Mutating an antibody Fv against ribosomal protein bS6

The starting design was an antibody Fv with no reliably modelled position on its target, small ribosomal subunit protein bS6 from Candidatus Gottesmanbacteria. All structures and binding outcomes here were computed, with no measurements behind them.

Target sequence: MRTYELMVVAKPDFPVDDEARRKSLVQDLVGEGVSVDTISVVGKKRLAYEIKKQTEGVYLLATLTGQSIKNAEIQKRANVNASVLRFLLIIKH

Starting design: VH: EVKLVESGGGLVKLGGSLKLSCAASGFTFSKYYMSWVRQTPEKRLELVAAINPDGSSTYYPDTVKGLFTISRDNAKNTLYLQMSRLKSEDTALYYCTRDEVLGGFFIGIKYWGQGTSVTVSS VL: DIVLTQSTSSLSASLGDRVTITCRASQDIYNFLSWYQQRPDGTVKLLIYYADLLQSGVPSRFSGSGSGTDYSLTITNLEQEDIATYFCQQSVDNDGWTFGGGTKLEIK

The two are predicted to dock like this:
Amino acid sequence: MRTYELMVVAKPDFPVDDEARRKSLVQDLVGEGVSVDTISVVGKKRLAYEIKKQTEGVYLLATLTGQSIKNAEIQKRANVNASVLRFLLIIKH
Amino acid sequence: EVKLVESGGGLVKLGGSLKLSCAASGFTFSKYYMSWVRQTPEKRLELVAAINPDGSSTYYPDTVKGLFTISRDNAKNTLYLQMSRLKSEDTALYYCTRDEVLGGFFIGIKYWGQGTSVTVSS
Amino acid sequence: DIVLTQSTSSLSASLGDRVTITCRASQDIYNFLSWYQQRPDGTVKLLIYYADLLQSGVPSRFSGSGSGTDYSLTITNLEQEDIATYFCQQSVDNDGWTFGGGTKLEIK
């Protein structure tokens, strides 16, 4: 079991104040076998460049516990999720 | 081997203009974010401009906004900084940098040039 | 702008020592912090990114730690080539990257 951090950038209109929506967004990205331990709302920030015509995004920082979480698997799920602009997966320990 | 070579620095009078160039090689230039970072005589590092891969989006801190213009020529693998209305506080060593982006996030500057020196005299 | 403070501007240590350089941010930067080494000849090298990830080609005697507003760079087994100035940099705000003031390391 390893710990990970996942930064997710969602569309600016994502209902970030809804805890259930935050949790389902992250859980859908990481899959059923991954424990989503915490989700912090970083806030709405300007993007370094446009993504899907957006100049801003809502940043969420999640901590995860799981076995061998793969970037490619999250990318596949992110590609089909209209609310997700981008993500960054970091292995902590 | 990634190489960034700055040129165009020199001595310039207050209120003058100067254009810096950075020749890039050893990578696909058009795929990377690029920046100019300066080091003042007090040894402080400051970002002065950044530009995305196709040149459609730029960033400037308020201190130089409206005075400096970053641009790129992807056919010539060259980054530029046009400086105008120069002030004494613009005296610095100007570095060309290739910015590292992972998953759409800026994470650091892996490649720095040697720098080109700009001195603004009264 | 997010201000990064390196409270120690100059540090003197002996070969083989363990040294720690600190960087404090004026607000949470969510581990978007990198460390750079500037050698006396002016060359700049990325050491650490995302607070604690070691850049490829950097010796393992360098390490990063911290979270929130408080971050550190640790060098163990100090060597002569470690004479340099060390800078932290935050990149949490894509429009406002800022650097710490630097910590000059000397070997006595």
């Amino acid at each position: 079991m390893r710990t990970y951090e996942l930064m997710v950038v969602a569309k600016p209109d994502f209902p970030v104040d809804d805890e259930a929506r935050r949790k389902s967004l992250v859980q859908d990205l990481v899959g059923e076998g991954v424990s989503v331990d915490t989700i912090s709302v970083v806030g709405k920030k300007r993007l370094a460049y446009e993504i899907k015509k957006q100049t801003e995004g809502v940043y969420l920082l999640a901590t995860l516990t799981g076995q061998s979480i793969k970037n490619a698997e999250i990318q596949k799920r992110a590609n089909v999720n209209a609310s997700v602009l981008r993500f960054l997966l970091i292995i902590k320990h | 081997e990634v190489k960034l070579v700055e040129s165009g620095g020199g001595l310039v009078k207050l209120g003058g203009s100067l254009k810096l160039s950075c020749a890039a090689s050893g990578f696909t230039f058009s795929k990377y974010y690029m920046s100019w970072v300066r080091q003042t005589p007090e040894k402080r590092l400051e970002l002065v401009a950044a530009i995305n891969p196709d040149g459609s989006s730029t960033y400037y801190p308020d201190t130089v906004k409206g005075l400096f213009t970053i641009s790129r020529d992807n056919a010539k693998n060259t980054l530029y900084l046009q400086m105008s209305r120069l002030k004494s506080e613009d005296t610095a060593l100007y570095y060309c940098t290739r910015d590292e982006v992972l998953g759409g996030f800026f994470i650091g500057i892996k490649y720095w040039g040697q720098g080109t020196s700009v001195t603004v005299s009264s | 702008d997010i201000v990064l403070t390196q409270s120690t501007s100059s540090l003197s240590a002996s070969l083989g020592d363990r040294v720690t350089i600190t960087c404090r941010a004026s607000q949470d930067i969510y581990n978007f912090l990198s460390w750079y080494q500037q050698r006396p000849d002016g060359t700049v090298k990325l050491l650490i990114y995302y607070a604690d990830l070691l850049q490829s080609g950097v010796p393992s005697r360098f390490s990063g730690s911290g979270s929130g507003t408080d971050y550190s760079l640790t060098i163990t087994n100090l060597e002569q080539e470690d004479i340099a100035t060390y800078f932290c940099q935050q990149s949490v705000d894509n429009d406002g990257w800022t650097f710490g003031g630097g910590t000059k390391l000397e070997i006595k």

Numbering is sequential along each chain. H: and L: mark the binder's heavy and light chains, and unprefixed residues belong to the target.

Round 1 put lysine in place of H:Ile107 in CDR-H3, whose contacts could not be assigned. The variant was predicted to bind more weakly. It also lacked a settled position, so no contacts explained the difference. The starting design remained the parent sequence.

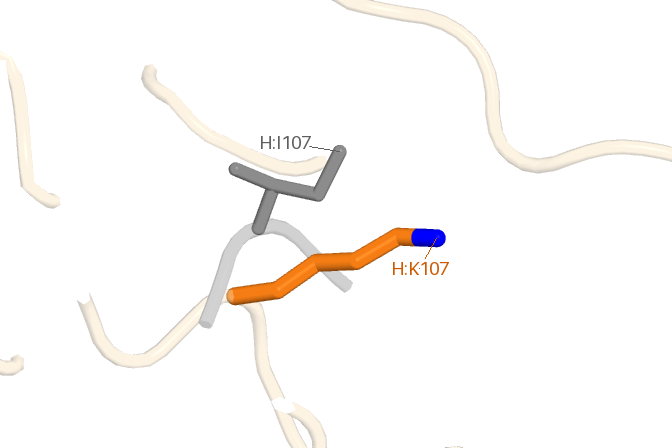
Lysine in place of H:Ile107, with the old side chain gray and the new one orange; target residues, blue in close-ups, are too distant to appear. These views use one predicted model apiece and draw its polar contacts as dashes; some don't hold up in repeat predictions, and the text doesn't count them.

Round 2 put phenylalanine in place of L:Val92 in CDR-L3, again with no known contacts. This design was predicted to bind much more tightly and became the parent sequence. The Fv now had a defined position, with L:Phe92 against Val42 and Lys45. The larger ring probably reached a nonpolar patch formed by Val42 and the hydrocarbon stem of Lys45.

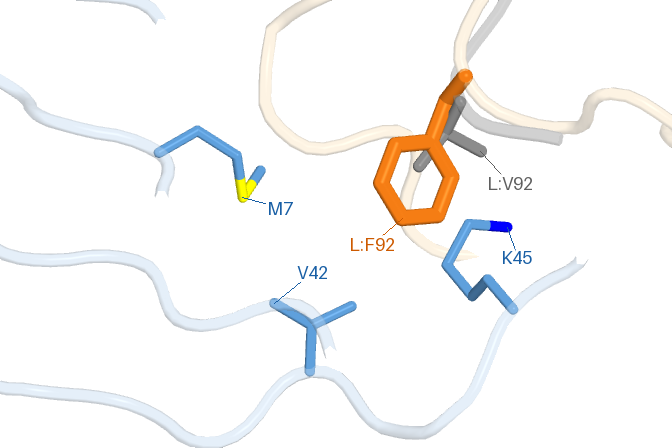
Phenylalanine in place of L:Val92, with Met7, Val42 and Lys45.

Round 3 combined aspartate in place of H:Tyr33, methionine in place of H:Thr58, isoleucine in place of L:Phe32 and aspartate in place of L:Phe92. H:Tyr33 had rested on Tyr49, L:Phe32 on Met7 and Leu88, and L:Phe92 on Val42 and Lys45, while H:Thr58 grazed Ala48. The variant was predicted to bind much more weakly. It could not be placed reliably, plausibly because three aromatic contacts were removed together.

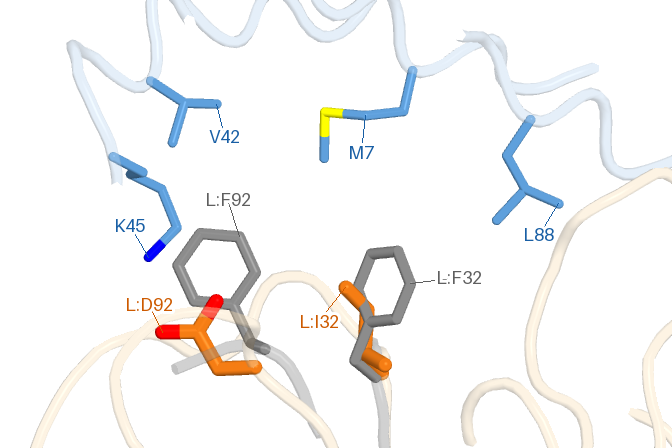
Aspartate in place of L:Phe92 and isoleucine in place of L:Phe32, overlaid on the parent's pose with Met7, Val42, Lys45 and Leu88.

Round 4 tried threonine in place of H:Gly104, isoleucine in place of L:Tyr50, asparagine in place of L:Asp52 and leucine in place of L:Phe92. The glycine backbone had hydrogen-bonded to Arg86, and L:Phe92 had covered Val42 and Lys45. In CDR-L2, L:Tyr50 had hydrogen-bonded to Glu5 and touched Ile90, and L:Asp52 had formed a salt bridge with Lys92. Predicted binding was much weaker. No dependable pose remained, perhaps because both polar pairing and ring packing suffered.

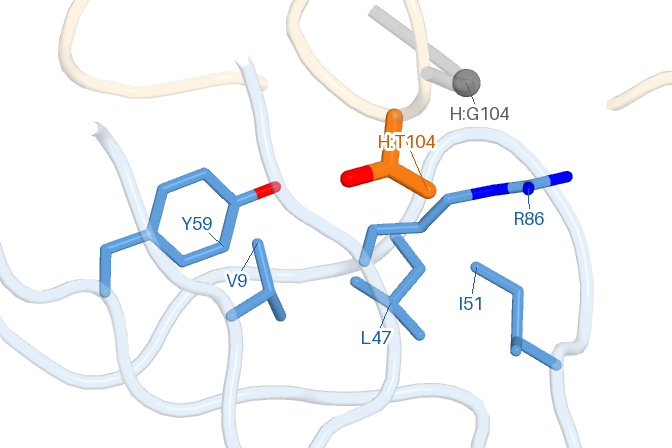
Threonine in place of H:Gly104, with Val9, Leu47, Ile51, Tyr59 and Arg86.

Round 5 put glutamine in place of L:Asp95, which had made a salt bridge from CDR-L3 to Arg46. The mutant was predicted to bind more weakly. Glutamine still lay against Arg46, but contacts from H:Asn52 to Tyr49 and L:Trp97 to Ala48 disappeared. A neutral amide seemed a poor substitute for a negative charge opposite this arginine.

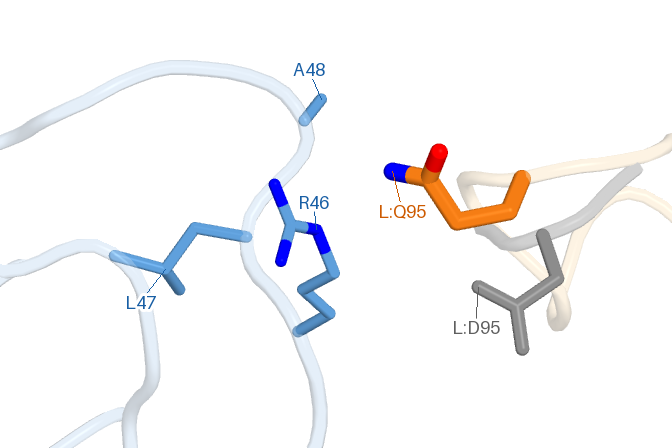
Glutamine in place of L:Asp95, with Arg46, Leu47 and Ala48.

Round 6 introduced glutamate in place of H:Ala50, phenylalanine in place of H:Asn52, histidine in place of H:Tyr59 and isoleucine in place of L:Asn94. The three CDR-H2 residues had bordered Tyr49, while L:Asn94 had hydrogen-bonded to the Arg46 backbone and touched Leu47 and Ala48. The combination was predicted to bind far more weakly. H:Phe52 met Tyr49, but H:Glu50 and H:His59 found no steady partner, and L:Ile94 kept only Ala48. Losing the backbone hydrogen bond may have contributed.

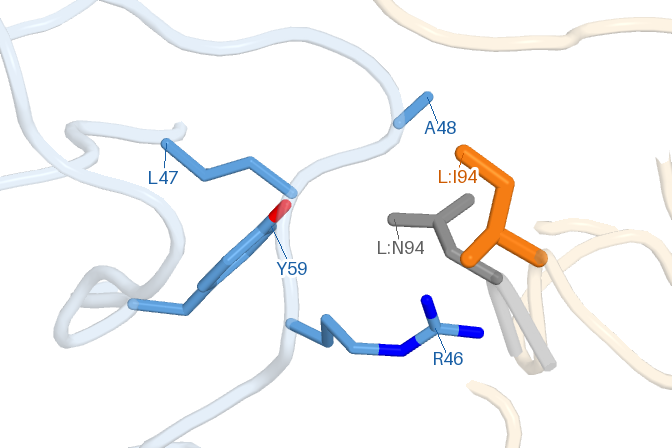
Isoleucine in place of L:Asn94, with Arg46, Leu47, Ala48 and Tyr59.

Round 7 put tryptophan in place of H:Tyr33, the CDR-H1 partner of Tyr49. This Fv was predicted to bind more weakly. Tryptophan still reached Tyr49, but H:Asn52 lost that residue and L:Trp97 lost Ala48. The bulkier ring may have nudged the target loop away from its other partners.

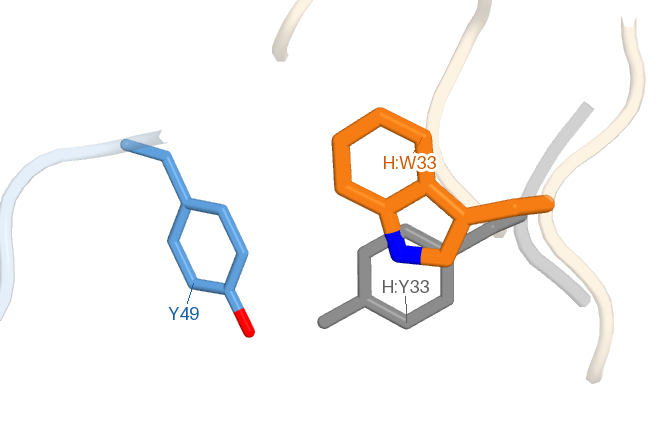
Tryptophan in place of H:Tyr33, with Tyr49.

Round 8 used tyrosine in place of H:Leu102, serine in place of H:Gly103, asparagine in place of L:Phe32 and glutamine in place of L:Asn94. H:Leu102 and L:Phe32 had shared Leu88, the latter also touching Met7. H:Gly103 had brushed Arg86 and Phe87, and L:Asn94 had held Arg46 through Ala48. Binding was predicted to be much weaker. The pose became uncertain, possibly in part because a small polar residue could not cover Met7 and Leu88.

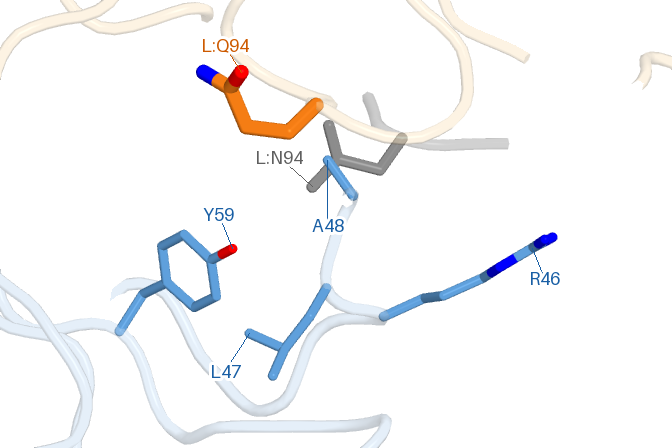
Glutamine in place of L:Asn94, overlaid on the parent's pose with Arg46, Leu47, Ala48 and Tyr59.

Round 9 brought threonine in place of H:Ile51, isoleucine in place of H:Asn52, proline in place of H:Tyr59 and tyrosine in place of L:Asn31. H:Asn52 had leaned on Tyr49, which H:Ile51 and H:Tyr59 only skimmed, and L:Asn31 had just reached Glu5 and Lys92. The variant was predicted to bind more weakly. L:Tyr31 gained a hydrogen bond to Glu5 and contact with Leu61, and H:Ile52 retained Tyr49. However, H:Thr51 and H:Pro59 made no steady contact, and L:Trp97 lost Ala48 and Tyr49, which probably outweighed the gains.

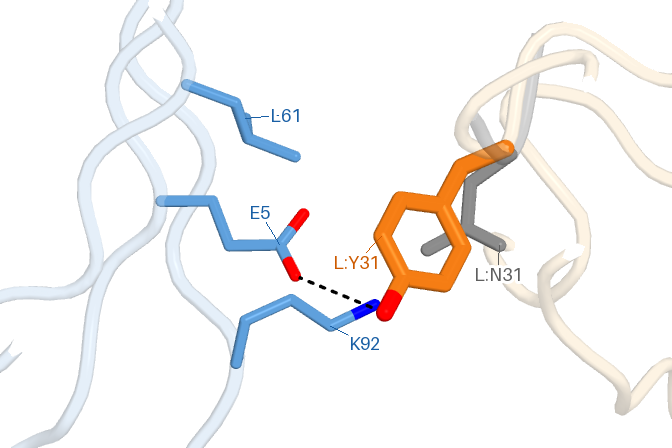
Tyrosine in place of L:Asn31, with Glu5, Leu61 and Lys92.

Round 10 tested methionine in place of H:Tyr33, leucine in place of H:Gly104, lysine in place of H:Phe105 and tryptophan in place of L:Tyr50. H:Phe105 had nestled among Met7, Val9, Tyr59, Arg86, Phe87 and Leu88. H:Tyr33 had engaged Tyr49, H:Gly104 Arg86, and L:Tyr50 both Glu5 and Ile90. This set was predicted to bind far more weakly. No clear interface survived. A charge in the largely hydrophobic site of H:Phe105 was a likely cause, though it was not tested alone.

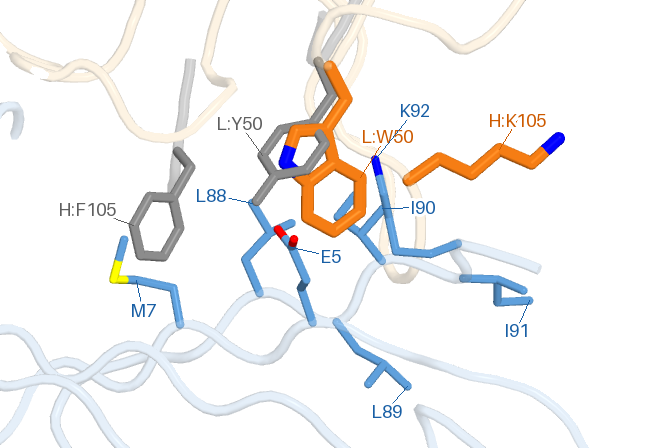
Lysine in place of H:Phe105 and tryptophan in place of L:Tyr50, overlaid on the parent's pose with Glu5, Met7 and Leu88 through Lys92.

Round 11 combined tyrosine in place of H:Leu102, valine in place of H:Phe105, leucine in place of H:Ile107 and aspartate in place of L:Phe92. All three CDR-H3 residues had met Leu88, H:Ile107 only faintly, and L:Phe92 had lain on Val42 and Lys45. The design was predicted to bind much more weakly. Its position was unresolved, plausibly from losing two phenylalanine anchors.

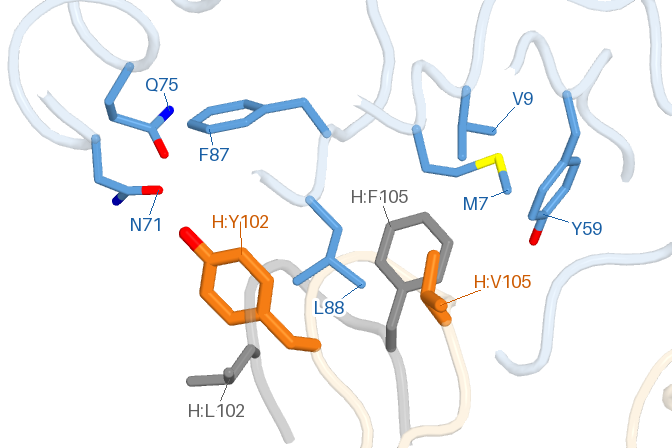
Valine in place of H:Phe105 and tyrosine in place of H:Leu102, with residues including Met7, Val9, Phe87 and Leu88.

Round 12 tried isoleucine in place of H:Leu102, asparagine in place of H:Gly103, isoleucine in place of H:Gly104 and valine in place of L:Ile29. H:Leu102 had touched Leu88, H:Gly103 had grazed Arg86 and Phe87, and the H:Gly104 backbone had bonded to Arg86. L:Ile29 had no steady partner. The variant was predicted to bind more tightly, and all four mutations entered the parent sequence.

H:Asn103 lay against Arg86 and hydrogen-bonded to the Phe87 backbone, while H:Ile104 spanned Tyr49, Ile51 and Arg86. H:Ile102 kept Leu88, H:Ile107 settled onto it, and L:Val29 stayed clear. Filling the space beside the former glycines probably helped, although no mutation was isolated.

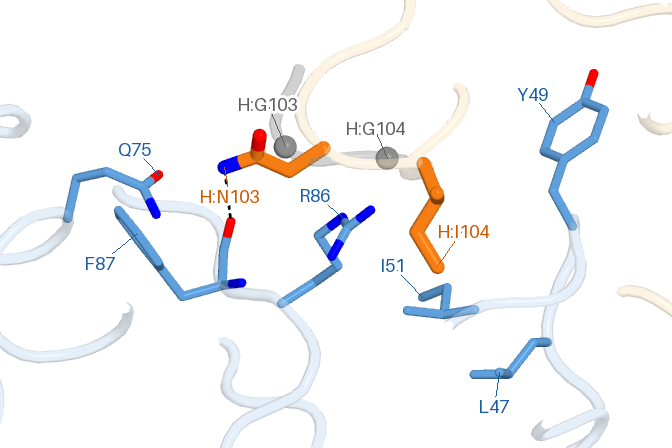
Isoleucine in place of H:Gly104 and asparagine in place of H:Gly103, with residues including Tyr49, Ile51, Arg86 and Phe87.

Round 13 introduced phenylalanine in place of H:Tyr33, serine in place of H:Ala50, glutamine in place of L:Phe32 and tyrosine in place of L:Asn94. The heavy-chain pair had adjoined Tyr49, L:Phe32 had covered Met7 and Leu88, and L:Asn94 had held Arg46 through Ala48. The mutant was predicted to bind much more weakly than the new parent. H:Phe33 touched Ala48 and Tyr49, but L:Gln32 scarcely reached Met7, and L:Tyr94 kept only Ala48, without the backbone hydrogen bond. The light-chain losses seemed the likelier explanation.

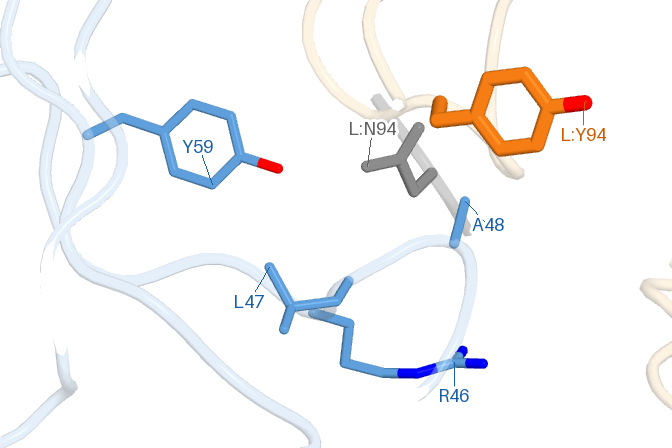
Tyrosine in place of L:Asn94, with Arg46, Leu47, Ala48 and Tyr59.

Round 14 used valine in place of H:Tyr33, leucine in place of H:Ile102, glycine in place of H:Ile104 and methionine in place of H:Phe105. H:Tyr33 and H:Ile104 had shared Tyr49, while H:Ile102 and H:Phe105 had shared Leu88. Predicted binding was far weaker. The Fv lost its defined position. Since H:Leu102 and H:Gly104 had been compatible with one earlier, suspicion fell mainly on the two missing rings.

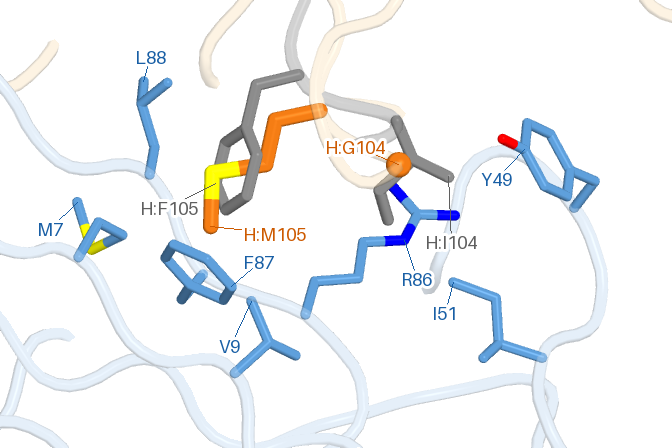
Methionine in place of H:Phe105 and glycine in place of H:Ile104, with residues including Met7, Val9, Tyr49, Ile51 and Leu88.

Round 15 put leucine in place of H:Ile107, which had rested on Leu88. The design was predicted to bind more tightly, and the mutation was kept. Leucine touched the same residue, so the contacts did not explain the gain, though its different branching may have fitted better. In round 11, the accompanying mutations could have masked any such benefit.

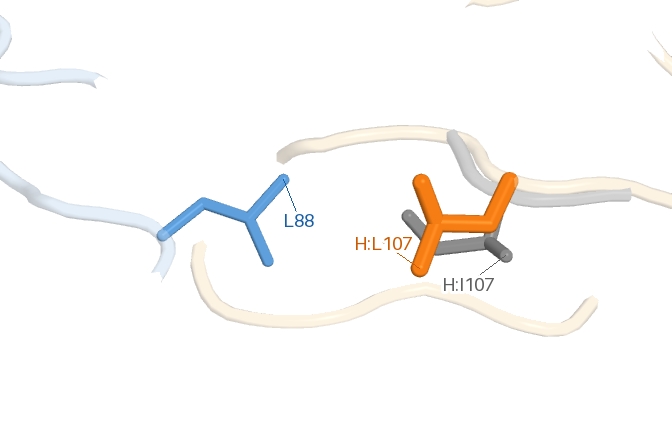
Leucine in place of H:Ile107, with Leu88.

The best design overall carried H:Ile102, H:Asn103, H:Ile104, H:Leu107, L:Val29 and L:Phe92. It had a confidently modelled interface and was predicted to bind much more tightly than the start.

Final design: VH: EVKLVESGGGLVKLGGSLKLSCAASGFTFSKYYMSWVRQTPEKRLELVAAINPDGSSTYYPDTVKGLFTISRDNAKNTLYLQMSRLKSEDTALYYCTRDEVINIFFLGIKYWGQGTSVTVSS VL: DIVLTQSTSSLSASLGDRVTITCRASQDVYNFLSWYQQRPDGTVKLLIYYADLLQSGVPSRFSGSGSGTDYSLTITNLEQEDIATYFCQQSFDNDGWTFGGGTKLEIK

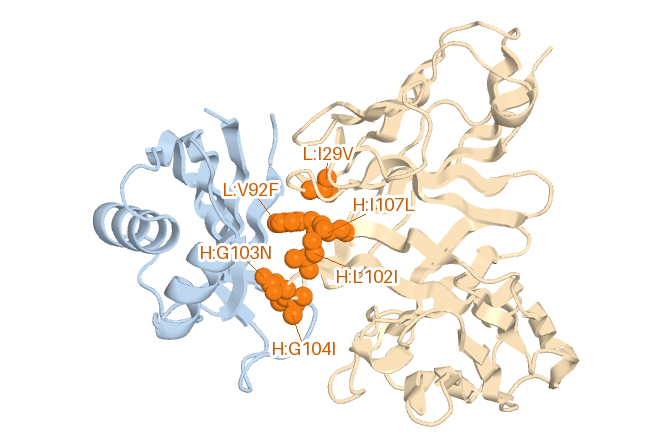
The whole final complex, with the target pale blue, the binder pale orange and side chains that differ from the start as orange spheres.

The predictions favored hydrophobic cover for the target's strands: L:Phe92 on Val42 and Lys45, L:Phe32 and H:Phe105 on Met7 and Leu88, and aliphatic H:Ile102 and H:Leu107 on Leu88. The loop at Tyr49 suited H:Tyr33, with H:Ile104 bridging to Arg86. Polar partners completed the site, with acidic L:Asp95 and H:Asp62 at Arg46, L:Asp52 at Lys92, L:Tyr50 at Glu5, and L:Asn94 and H:Asn103 bonding to target backbone.

Single mutations supported the choices of L:Phe92, L:Asp95, H:Tyr33 and H:Leu107, while the rest relied on grouped changes or modelled contacts. The predictions argued against neutralizing L:Asp95, enlarging H:Tyr33 to tryptophan, putting lysine at H:107, and combinations that stripped aromatic rings from the hydrophobic strand surface.